Student: A tryptophan lies in the loop at the start of this target, a chemotaxis protein from Pseudomonadota, facing a minibinder of 94 residues.

The target sequence is MKNHLWKIEWRDAMSVGIDEIDEDHKIFAGLINDLNEAIVERMDLEELKRLLDLIVDDAVQHFDHEERLFAQWHYPDAPVHALRHAEAIKDVLAIKARVENSDLQTEWIEGGMEIKDILINHLITEDMKYAKYYRDNLKGREATF

The starting binder is GVIIKVADNVGIDVKKPVKIIKDYFEEKFGDGLIITILDAEKMPAEETDVFKHFKFILRVKDGDDIYLFLLDLYINKEDDKEFIPIYFLQKINN

Folding the sequences together gives this model.
């Protein structure tokens, strides 16, 4: 039986109530699952690097998208959230640099877990805060009129 | 159903997480599991966080098969029916 390093399943509790963002989050979780599976299956280093590049690129694009929404919403916590984005990207890039210099599965397992922790925890903690702000202040206003 | 045991050295209140884990594992993996919580940690939180976050180490016995689970469990502070389980599993074949 195969070991799965981490398996992220979409659940409704993960929804931010914005379809485009929910779709981005599903794709993002899928990329993390793909990396974890590739590590467990001992795929070659080139494939592992490719998947990690995809994760970083997707995270950067997703964070930029969120920051544009924050500007449109005049989200009060936008500066703090953007700082969290910058910290997350910095930390992921440091892990990426570390693991790409190694062909040891144990280094990739540890790095993959760290990347999952940083990025998925951000989604479940920080992104849920703006989801609550949106529901409470913006989404309901359209329905009220 | 599913039986959950908590190791004596678990130092945090896990009563609510235990119920969630039991129901989730029964729904996901079926009846007949014996789950032992070997370790539990409540992760640091901010007052503005929507979810509480726990990390668990579980031993799960399913007939003759034994698995180790590393489980991240996020539970909505205002509605414990809204939770997010993320796990790693490894069969340890004991």
């Amino acid at each position: 039986m195969k070991n799965h390093l981490w398996k992220i399943e979409w659940r409704d509790a993960m929804s931010v109530g914005i379809d485009e963002i929910d779709e981005d989050h599903k794709i993002f979780a899928g990329l993390i699952n793909d990396l974890n599976e590739a590590i467990v299956e001992r795929m070659d280093l080139e494939e592992l690097k490719r998947l990690l590049d995809l994760i970083v690129d997707d995270a950067v694009q997703h964070f930029d998208h969120e920051e544009r929404l924050f500007a449109q919403w005049h989200y009060p916590d936008a500066p703090v959230h953007a700082l969290r984005h910058a910290e997350a990207i910095k930390d992921v890039l440091a892990i990426k640099a570390r693991v790409e210099n190694s062909d040891l599965q144990t280094e990739w397992i540890e790095g993959g877990m760290e990347i999952k922790d940083i990025l998925i925890n951000h989604l479940i903690t920080e992104d849920m805060k703006y989801a609550k702000y949106y529901r409470d202040n913006l989404k309901g206003r359209e329905a009220t009129f | 159903g599913v039986i959950i045991k908590v190791a004596d050295n678990v130092g945090i209140d896990v009563k609510k997480p235990v119920k969630i884990i039991k129901d989730y594992f029964e729904e996901k993996f079926g009846d007949g599991l014996i789950i032992t919580i070997l370790d539990a940690e409540k992760m640091p939180a901010e007052e503005t966080d929507v979810f509480k976050h726990f990390k668990f180490i579980l031993r799960v016995k399913d007939g003759d098969d034994i698995y180790l689970f590393l489980l991240d469990l996020y539970i909505n502070k205002e509605d414990d029916k809204e939770f997010i389980p993320i796990y790693f599993l490894q069969k340890i074949n004991n």

What surrounds that tryptophan?

Tutor: Target Trp6 belongs to a stretch running from Met1 to Arg11, which the binder's fifth strand follows. Nearby target helices present nonpolar Ala13, Met14, Met113, Ile124 and Met128, along with charged Lys116, Asp117 and Lys129. All structures and binding outcomes here are computed, not measured.

Student: Binder Phe88, on the fifth strand, rests against target His4, Leu5 and Trp6. What does F88H do?

Tutor: Predicted affinity falls. Histidine keeps Trp6 and reaches target Met113 but leaves His4 and Leu5, and the salt bridge from binder Glu46 to target Arg84 disappears. A smaller, more polar ring may fit less well in this setting.

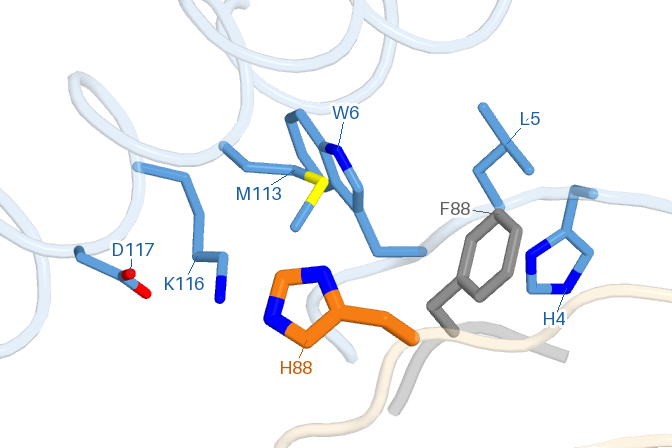
F88H near target His4, Leu5, Trp6 and Met113, with the old side chain gray, the new one orange and target residues blue. The close-ups each come from a single predicted structure, whose polar contacts are dashed; the text goes by what most predictions agree on, which may be fewer bonds.

Student: On the same strand, binder Ile84 sits against target Ala13, Met14 and Ile124. How about I84H?

Tutor: That is a large predicted loss, with no reliable placement of the binder. This nonpolar patch probably accommodates a polar ring poorly.

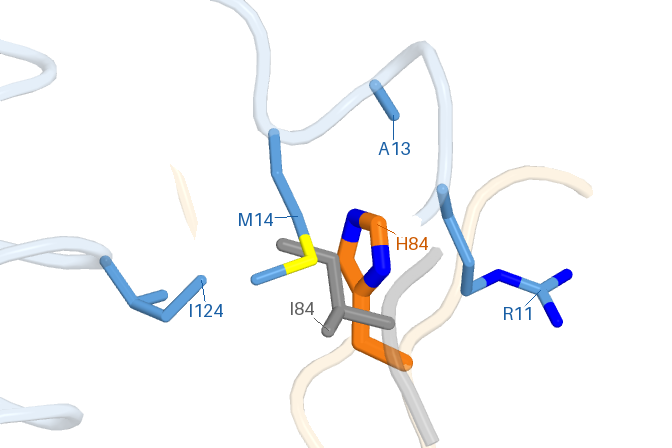
I84H beside target Ala13, Met14 and Ile124.

Student: Binder Lys91 only grazes target Asn3. What happens with K91R?

Tutor: The design ranks about the same, so the starting sequence stays. Arginine lies more fully against Asn3, but that contact seems to add little.

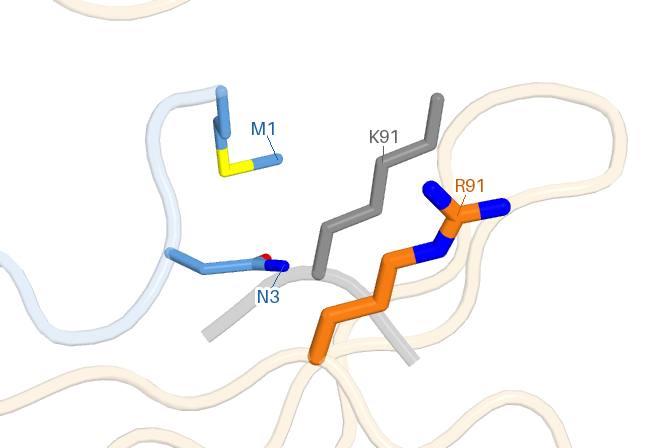
K91R with target Met1 and Asn3.

Student: Next is Y67F+Y74Q+I86E+Q90W. Binder Tyr67 touches target Met1, Tyr74 hydrogen-bonds to target Asn121 and touches Ile124, Ile86 meets target Ile8, and Gln90 has no stable partner.

Tutor: The combination ranks far worse and yields no trustworthy complex. Putting a charge against Ile8 and removing a ring from Ile124 are plausible costs, but neither is isolated.

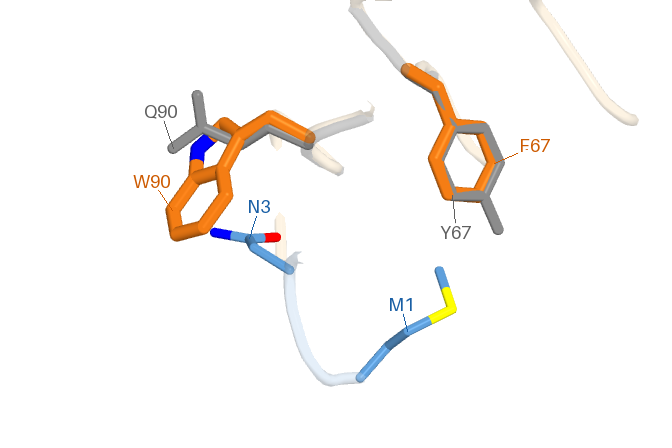
Q90W and Y67F, overlaid on the earlier design's pose, near target Met1 and Asn3.

Student: Binder Leu70, on the fourth strand, makes no lasting target contact. And L70M?

Tutor: It is predicted to be harmless, without improving anything. Methionine reaches target Met113 while binder Ile86 loses target Ile8, so the changes may offset each other.

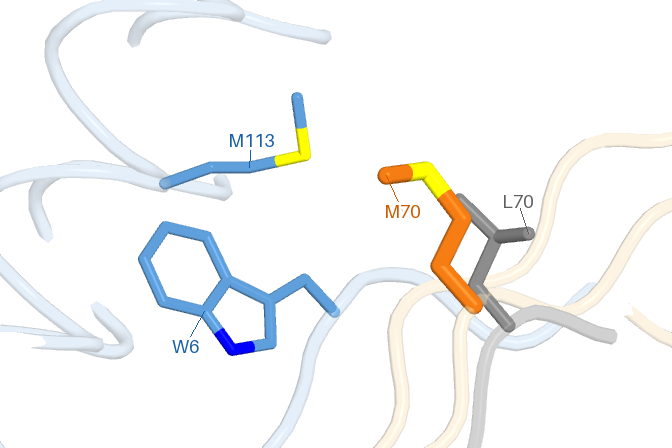
L70M near target Trp6 and Met113.

Student: Binder Leu89 shares a backbone hydrogen bond with target His4. What comes of L89P?

Tutor: Predicted affinity rises, and this becomes the current lead. Proline keeps that bond and lies against target His4, Leu5 and Trp6. Binder Leu33, Val60 and Asp62 also gather around target Met1, although polar contacts to target Asp117 and Lys129 are lost. The rigid ring may hold the strand in a shape that suits the target's loop.

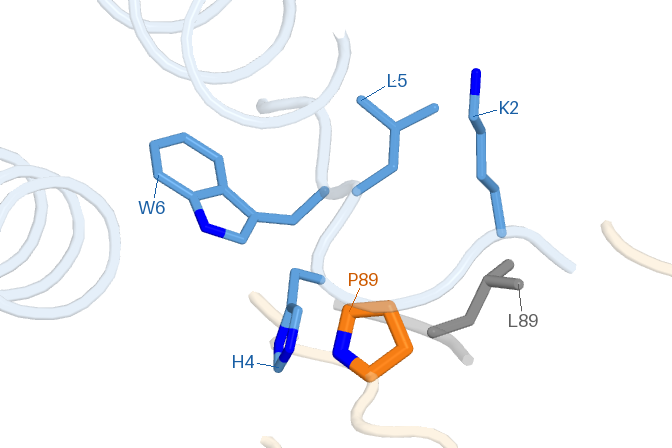
L89P alongside target His4, Leu5 and Trp6.

Student: Then comes F51Y+E82W+F83D+Y87F. Binder Phe51 contacts target Ala13, Ile124 and Met128, and Phe83 lies on target Arg11 with a backbone hydrogen bond. Glu82 brushes target Asp12 and Ala13, while Tyr87 brushes target Trp6 and Lys7.

Tutor: Together they are predicted to diminish binding sharply, and no dependable pose emerges. A hydroxyl in the nonpolar patch or the loss of the ring over Arg11 could be responsible, but the mutations cannot be separated.

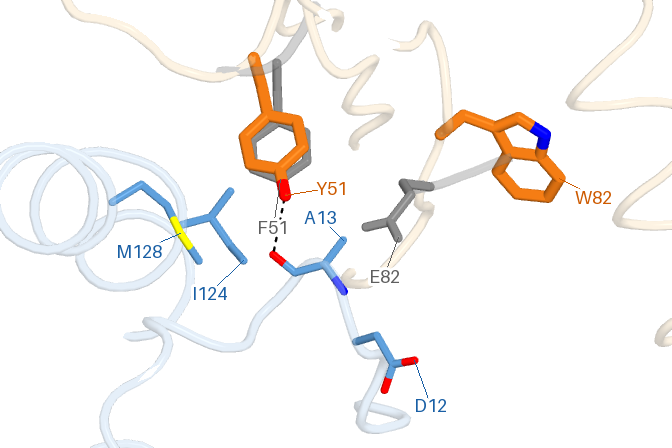
F51Y and E82W near target Asp12, Ala13, Ile124 and Met128.

Student: What about K28A+Y74F+F83Y+P85A? Binder Lys28 forms a salt bridge with target Glu9, Tyr74 still meets target Asn121 and Ile124, and both Phe83 and Pro85 rest on target Arg11.

Tutor: Predicted affinity falls steeply, leaving the binder's placement uncertain. Alanine cannot make the salt bridge and lacks proline's rigidity, which may matter, though no single mutation can be blamed.

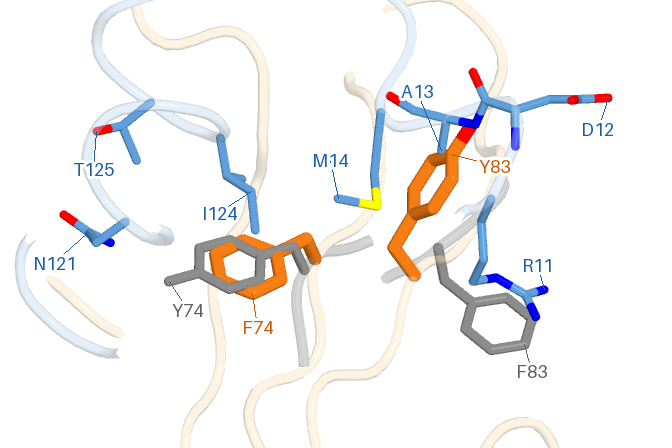
F83Y and Y74F, superimposed on the earlier design's pose, near target Arg11, Asn121 and Ile124.

Student: Now Y74W alone, replacing the binder tyrosine that hydrogen-bonds to target Asn121 and touches Ile124?

Tutor: It ranks better and joins Pro89 in the current lead. Tryptophan gives up the hydrogen bond but covers target Ile124 and Thr125. A broad ring against this helix appears to be worth more than the hydroxyl.

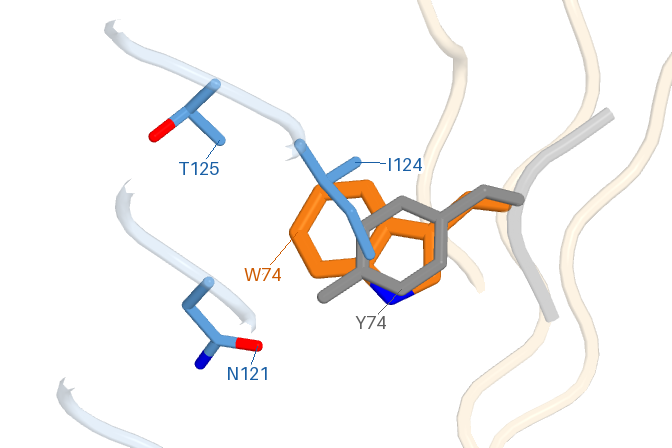
Y74W beside target Asn121, Ile124 and Thr125.

Student: Consider T48D+K52A+D72E+I86F. Binder Thr48 skims target Lys129, Lys52 has no regular partner, Asp72 lies near the like-charged target Asp117, and Ile86 touches target Ile8 and Lys116.

Tutor: The set is predicted to boost binding, and all of it enters the current lead. Binder Asp48 and Glu46 form salt bridges with Lys129, and Glu72 forms one with Lys116 while remaining near Asp117. Phe86 spreads across target Trp6, Ile8, Met113 and Lys116. Ala52 stays off the target, and binder Trp74 loses target Thr125. Charge pairing and fuller packing probably help, but the credit belongs to the group.

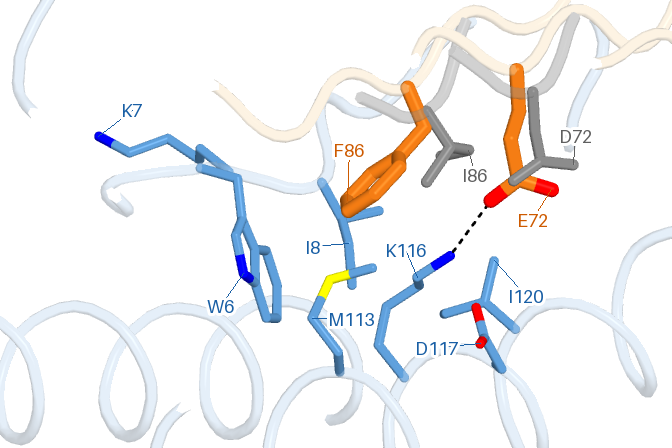
I86F and D72E among target Trp6, Ile8, Met113, Lys116 and Asp117.

Student: Binder Phe69, on the fourth strand, lies against target Met1. How does F69W fare?

Tutor: It is predicted to be harmful. Tryptophan still touches Met1, as binder Pro89 now does, but binder Phe29, Leu33 and Val60 lose it. The larger ring may push the methionine out of its niche.

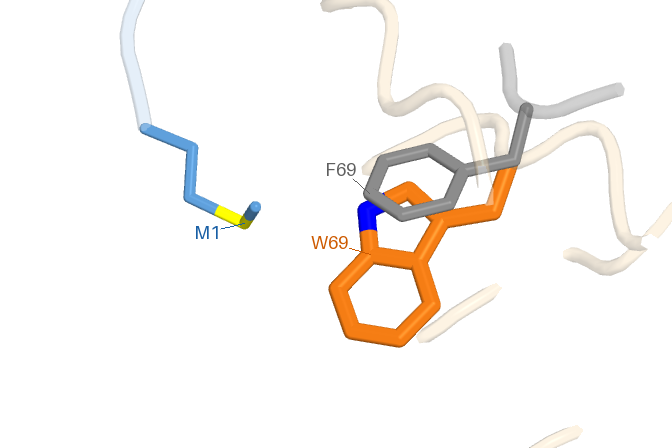
F69W next to target Met1.

Student: Binder Gln90 makes only glancing contact with target Asn3 and His4. And Q90Y?

Tutor: This one ranks worse than the current lead. Tyrosine settles on Asn3, while target Met1 trades binder Leu33, Val60 and Asp62 for Pro89. The added contact may come at the price of shifting the target's chain end.

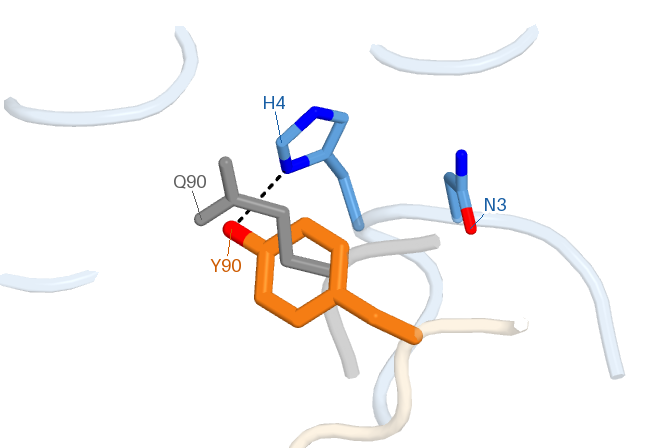
Q90Y with target Asn3 and His4.

Student: Back to binder Ile84, against target Ala13, Met14 and Ile124. What does I84V give?

Tutor: Predicted affinity holds about level, so isoleucine stays. Valine loses Ala13 but keeps Met14 and Ile124. Taken with the histidine result, this suggests that a branched nonpolar side chain matters more than its exact length.

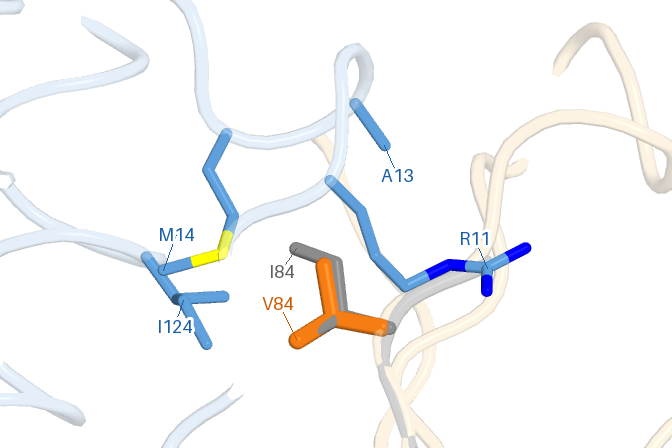
I84V beside target Ala13, Met14 and Ile124.

Student: F88H comes up again, with binder Phe88 now touching target His4, Trp6, Ile109 and Met113. What happens in this background?

Tutor: It ranks about the same and is not kept. Histidine loses Ile109 but retains the others and hydrogen-bonds to His4, while binder Leu33 and Val60 release target Met1. That bond, absent earlier, may compensate for the lost packing, so the cost of this mutation seems to depend on its surroundings.

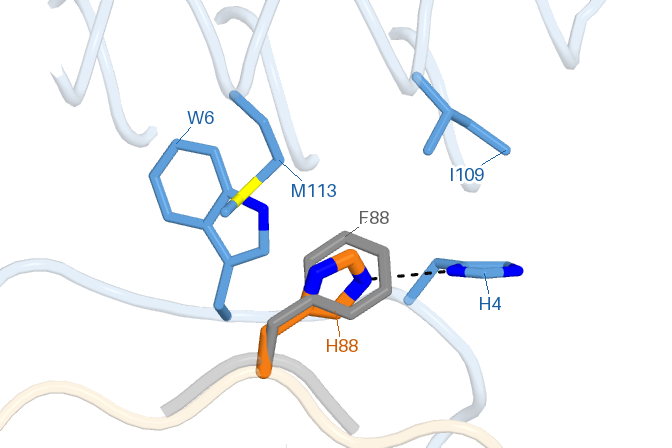
F88H among target His4, Trp6, Ile109 and Met113.

Student: Next is F29Q+F69W+F83P+P89Y. Binder Phe29 and Phe69 touch target Met1, Phe83 holds target Arg11, and Pro89 lies on target His4 and Leu5, with its backbone bond to His4.

Tutor: The predicted loss is large. Gln29, Trp69 and Pro83 have no persistent target contacts, Tyr89 only skims target Asn3 and His4, and binder Tyr24 and Lys28 let go of target Glu9. The grip on the whole loop seems to loosen. F69W was unfavorable alone, but the others' shares are unknown.

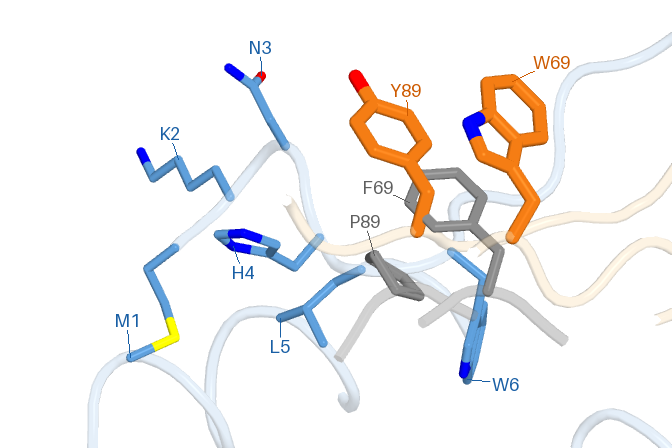
P89Y and F69W along target Met1 through Trp6.

Student: Binder Asp48, in a loop, lies against target Lys129 and forms a salt bridge with it. What of D48Y?

Tutor: Predicted affinity drops a long way. Tyrosine still touches Lys129 but cannot pair with its charge. That probably contributes, although earlier leads managed with neutral threonine, so the ring's bulk may also be a problem.

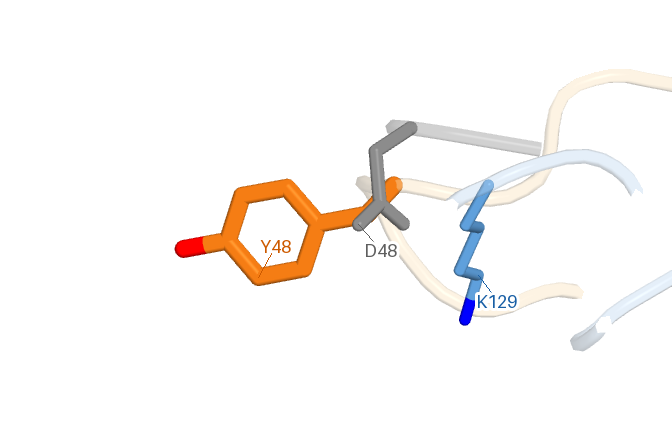
D48Y beside target Lys129.

Student: Binder Lys91 now rests on target Asn3 and makes a backbone hydrogen bond to it. How about K91P?

Tutor: It is predicted to diminish binding. Proline loses Asn3 and scarcely reaches target His4, and target Met1 slips from binder Leu33, Val60 and Asp62. Unlike lysine or arginine, proline has no backbone NH and restricts the chain, which may explain the lost bond.

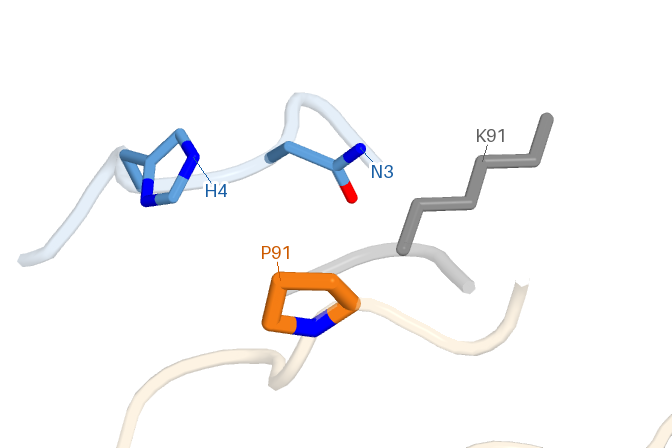
K91P near target Asn3 and His4.

Student: Binder Lys28, in the first helix, contacts target Glu9 and forms a salt bridge. And K28R?

Tutor: The prediction is essentially unchanged, and lysine stays. Arginine preserves both interactions, so either positive side chain appears to serve.

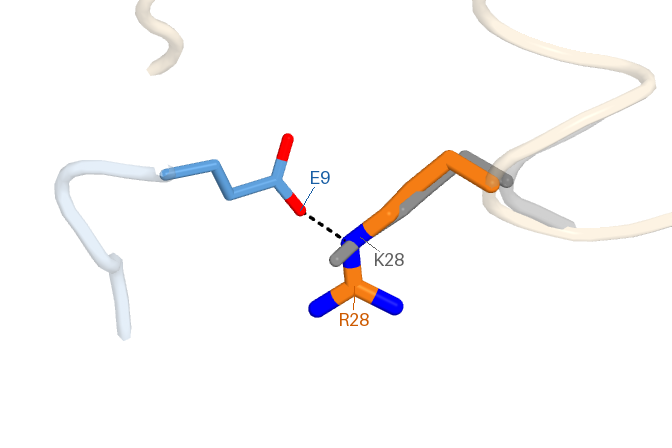
K28R with target Glu9.

Student: Binder Pro89 lies on target His4 and Leu5 and bonds to the His4 backbone. What does P89N do?

Tutor: It ranks worse. Asparagine keeps the backbone bond, adds hydrogen bonds to the backbone of target Lys2 and His4, and touches Asn3. However, it no longer packs against His4 and Leu5, and binder Tyr24 loses target Glu9. Proline's shape seems more valuable here than extra polar contacts.

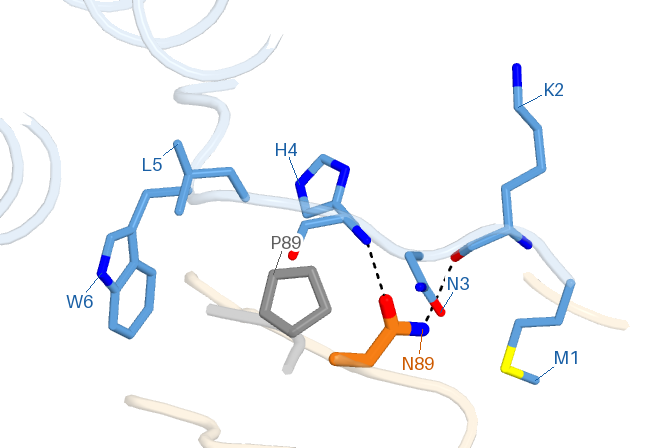
P89N along target Lys2, Asn3, His4 and Leu5.

Student: Which design is best overall?

Tutor: The one carrying L89P, Y74W and T48D+K52A+D72E+I86F. It ranks far better than the start, and its predicted interface is confident.

Its sequence is GVIIKVADNVGIDVKKPVKIIKDYFEEKFGDGLIITILDAEKMPAEEDDVFAHFKFILRVKDGDDIYLFLLELWINKEDDKEFIPFYFPQKINN

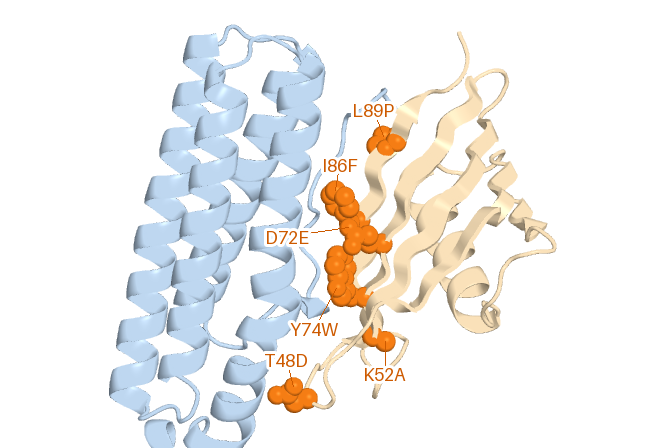
The final complex, with the target pale blue, the binder pale orange and side chains that differ from the start as orange spheres.

Student: So what does this target want from a binder?

Tutor: The predictions favor a strand that follows the target's opening loop, with backbone hydrogen bonds from binder positions 83, 89 and 91 to target Arg11, His4 and Asn3. Proline suits position 89. Phenylalanines at 86 and 88 cover target Trp6 and Met113, though the gain from Phe86 is not isolated, and Phe69 helps enclose target Met1.

On the target's helices, they favor isoleucine or valine at binder position 84 and tryptophan at 74, with Phe51 also covering target Ile124. Around this core, the best design matches charges: binder Asp48 to target Lys129, Glu72 to target Lys116, and a positive residue at 28 to target Glu9.

They disfavor histidine at binder position 84 and tyrosine at 48 most strongly among single mutations, followed by larger rings at 69 or 90, proline at 91 and asparagine at 89. An added hydrogen bond or contact does not guarantee a predicted gain when it displaces good nonpolar packing.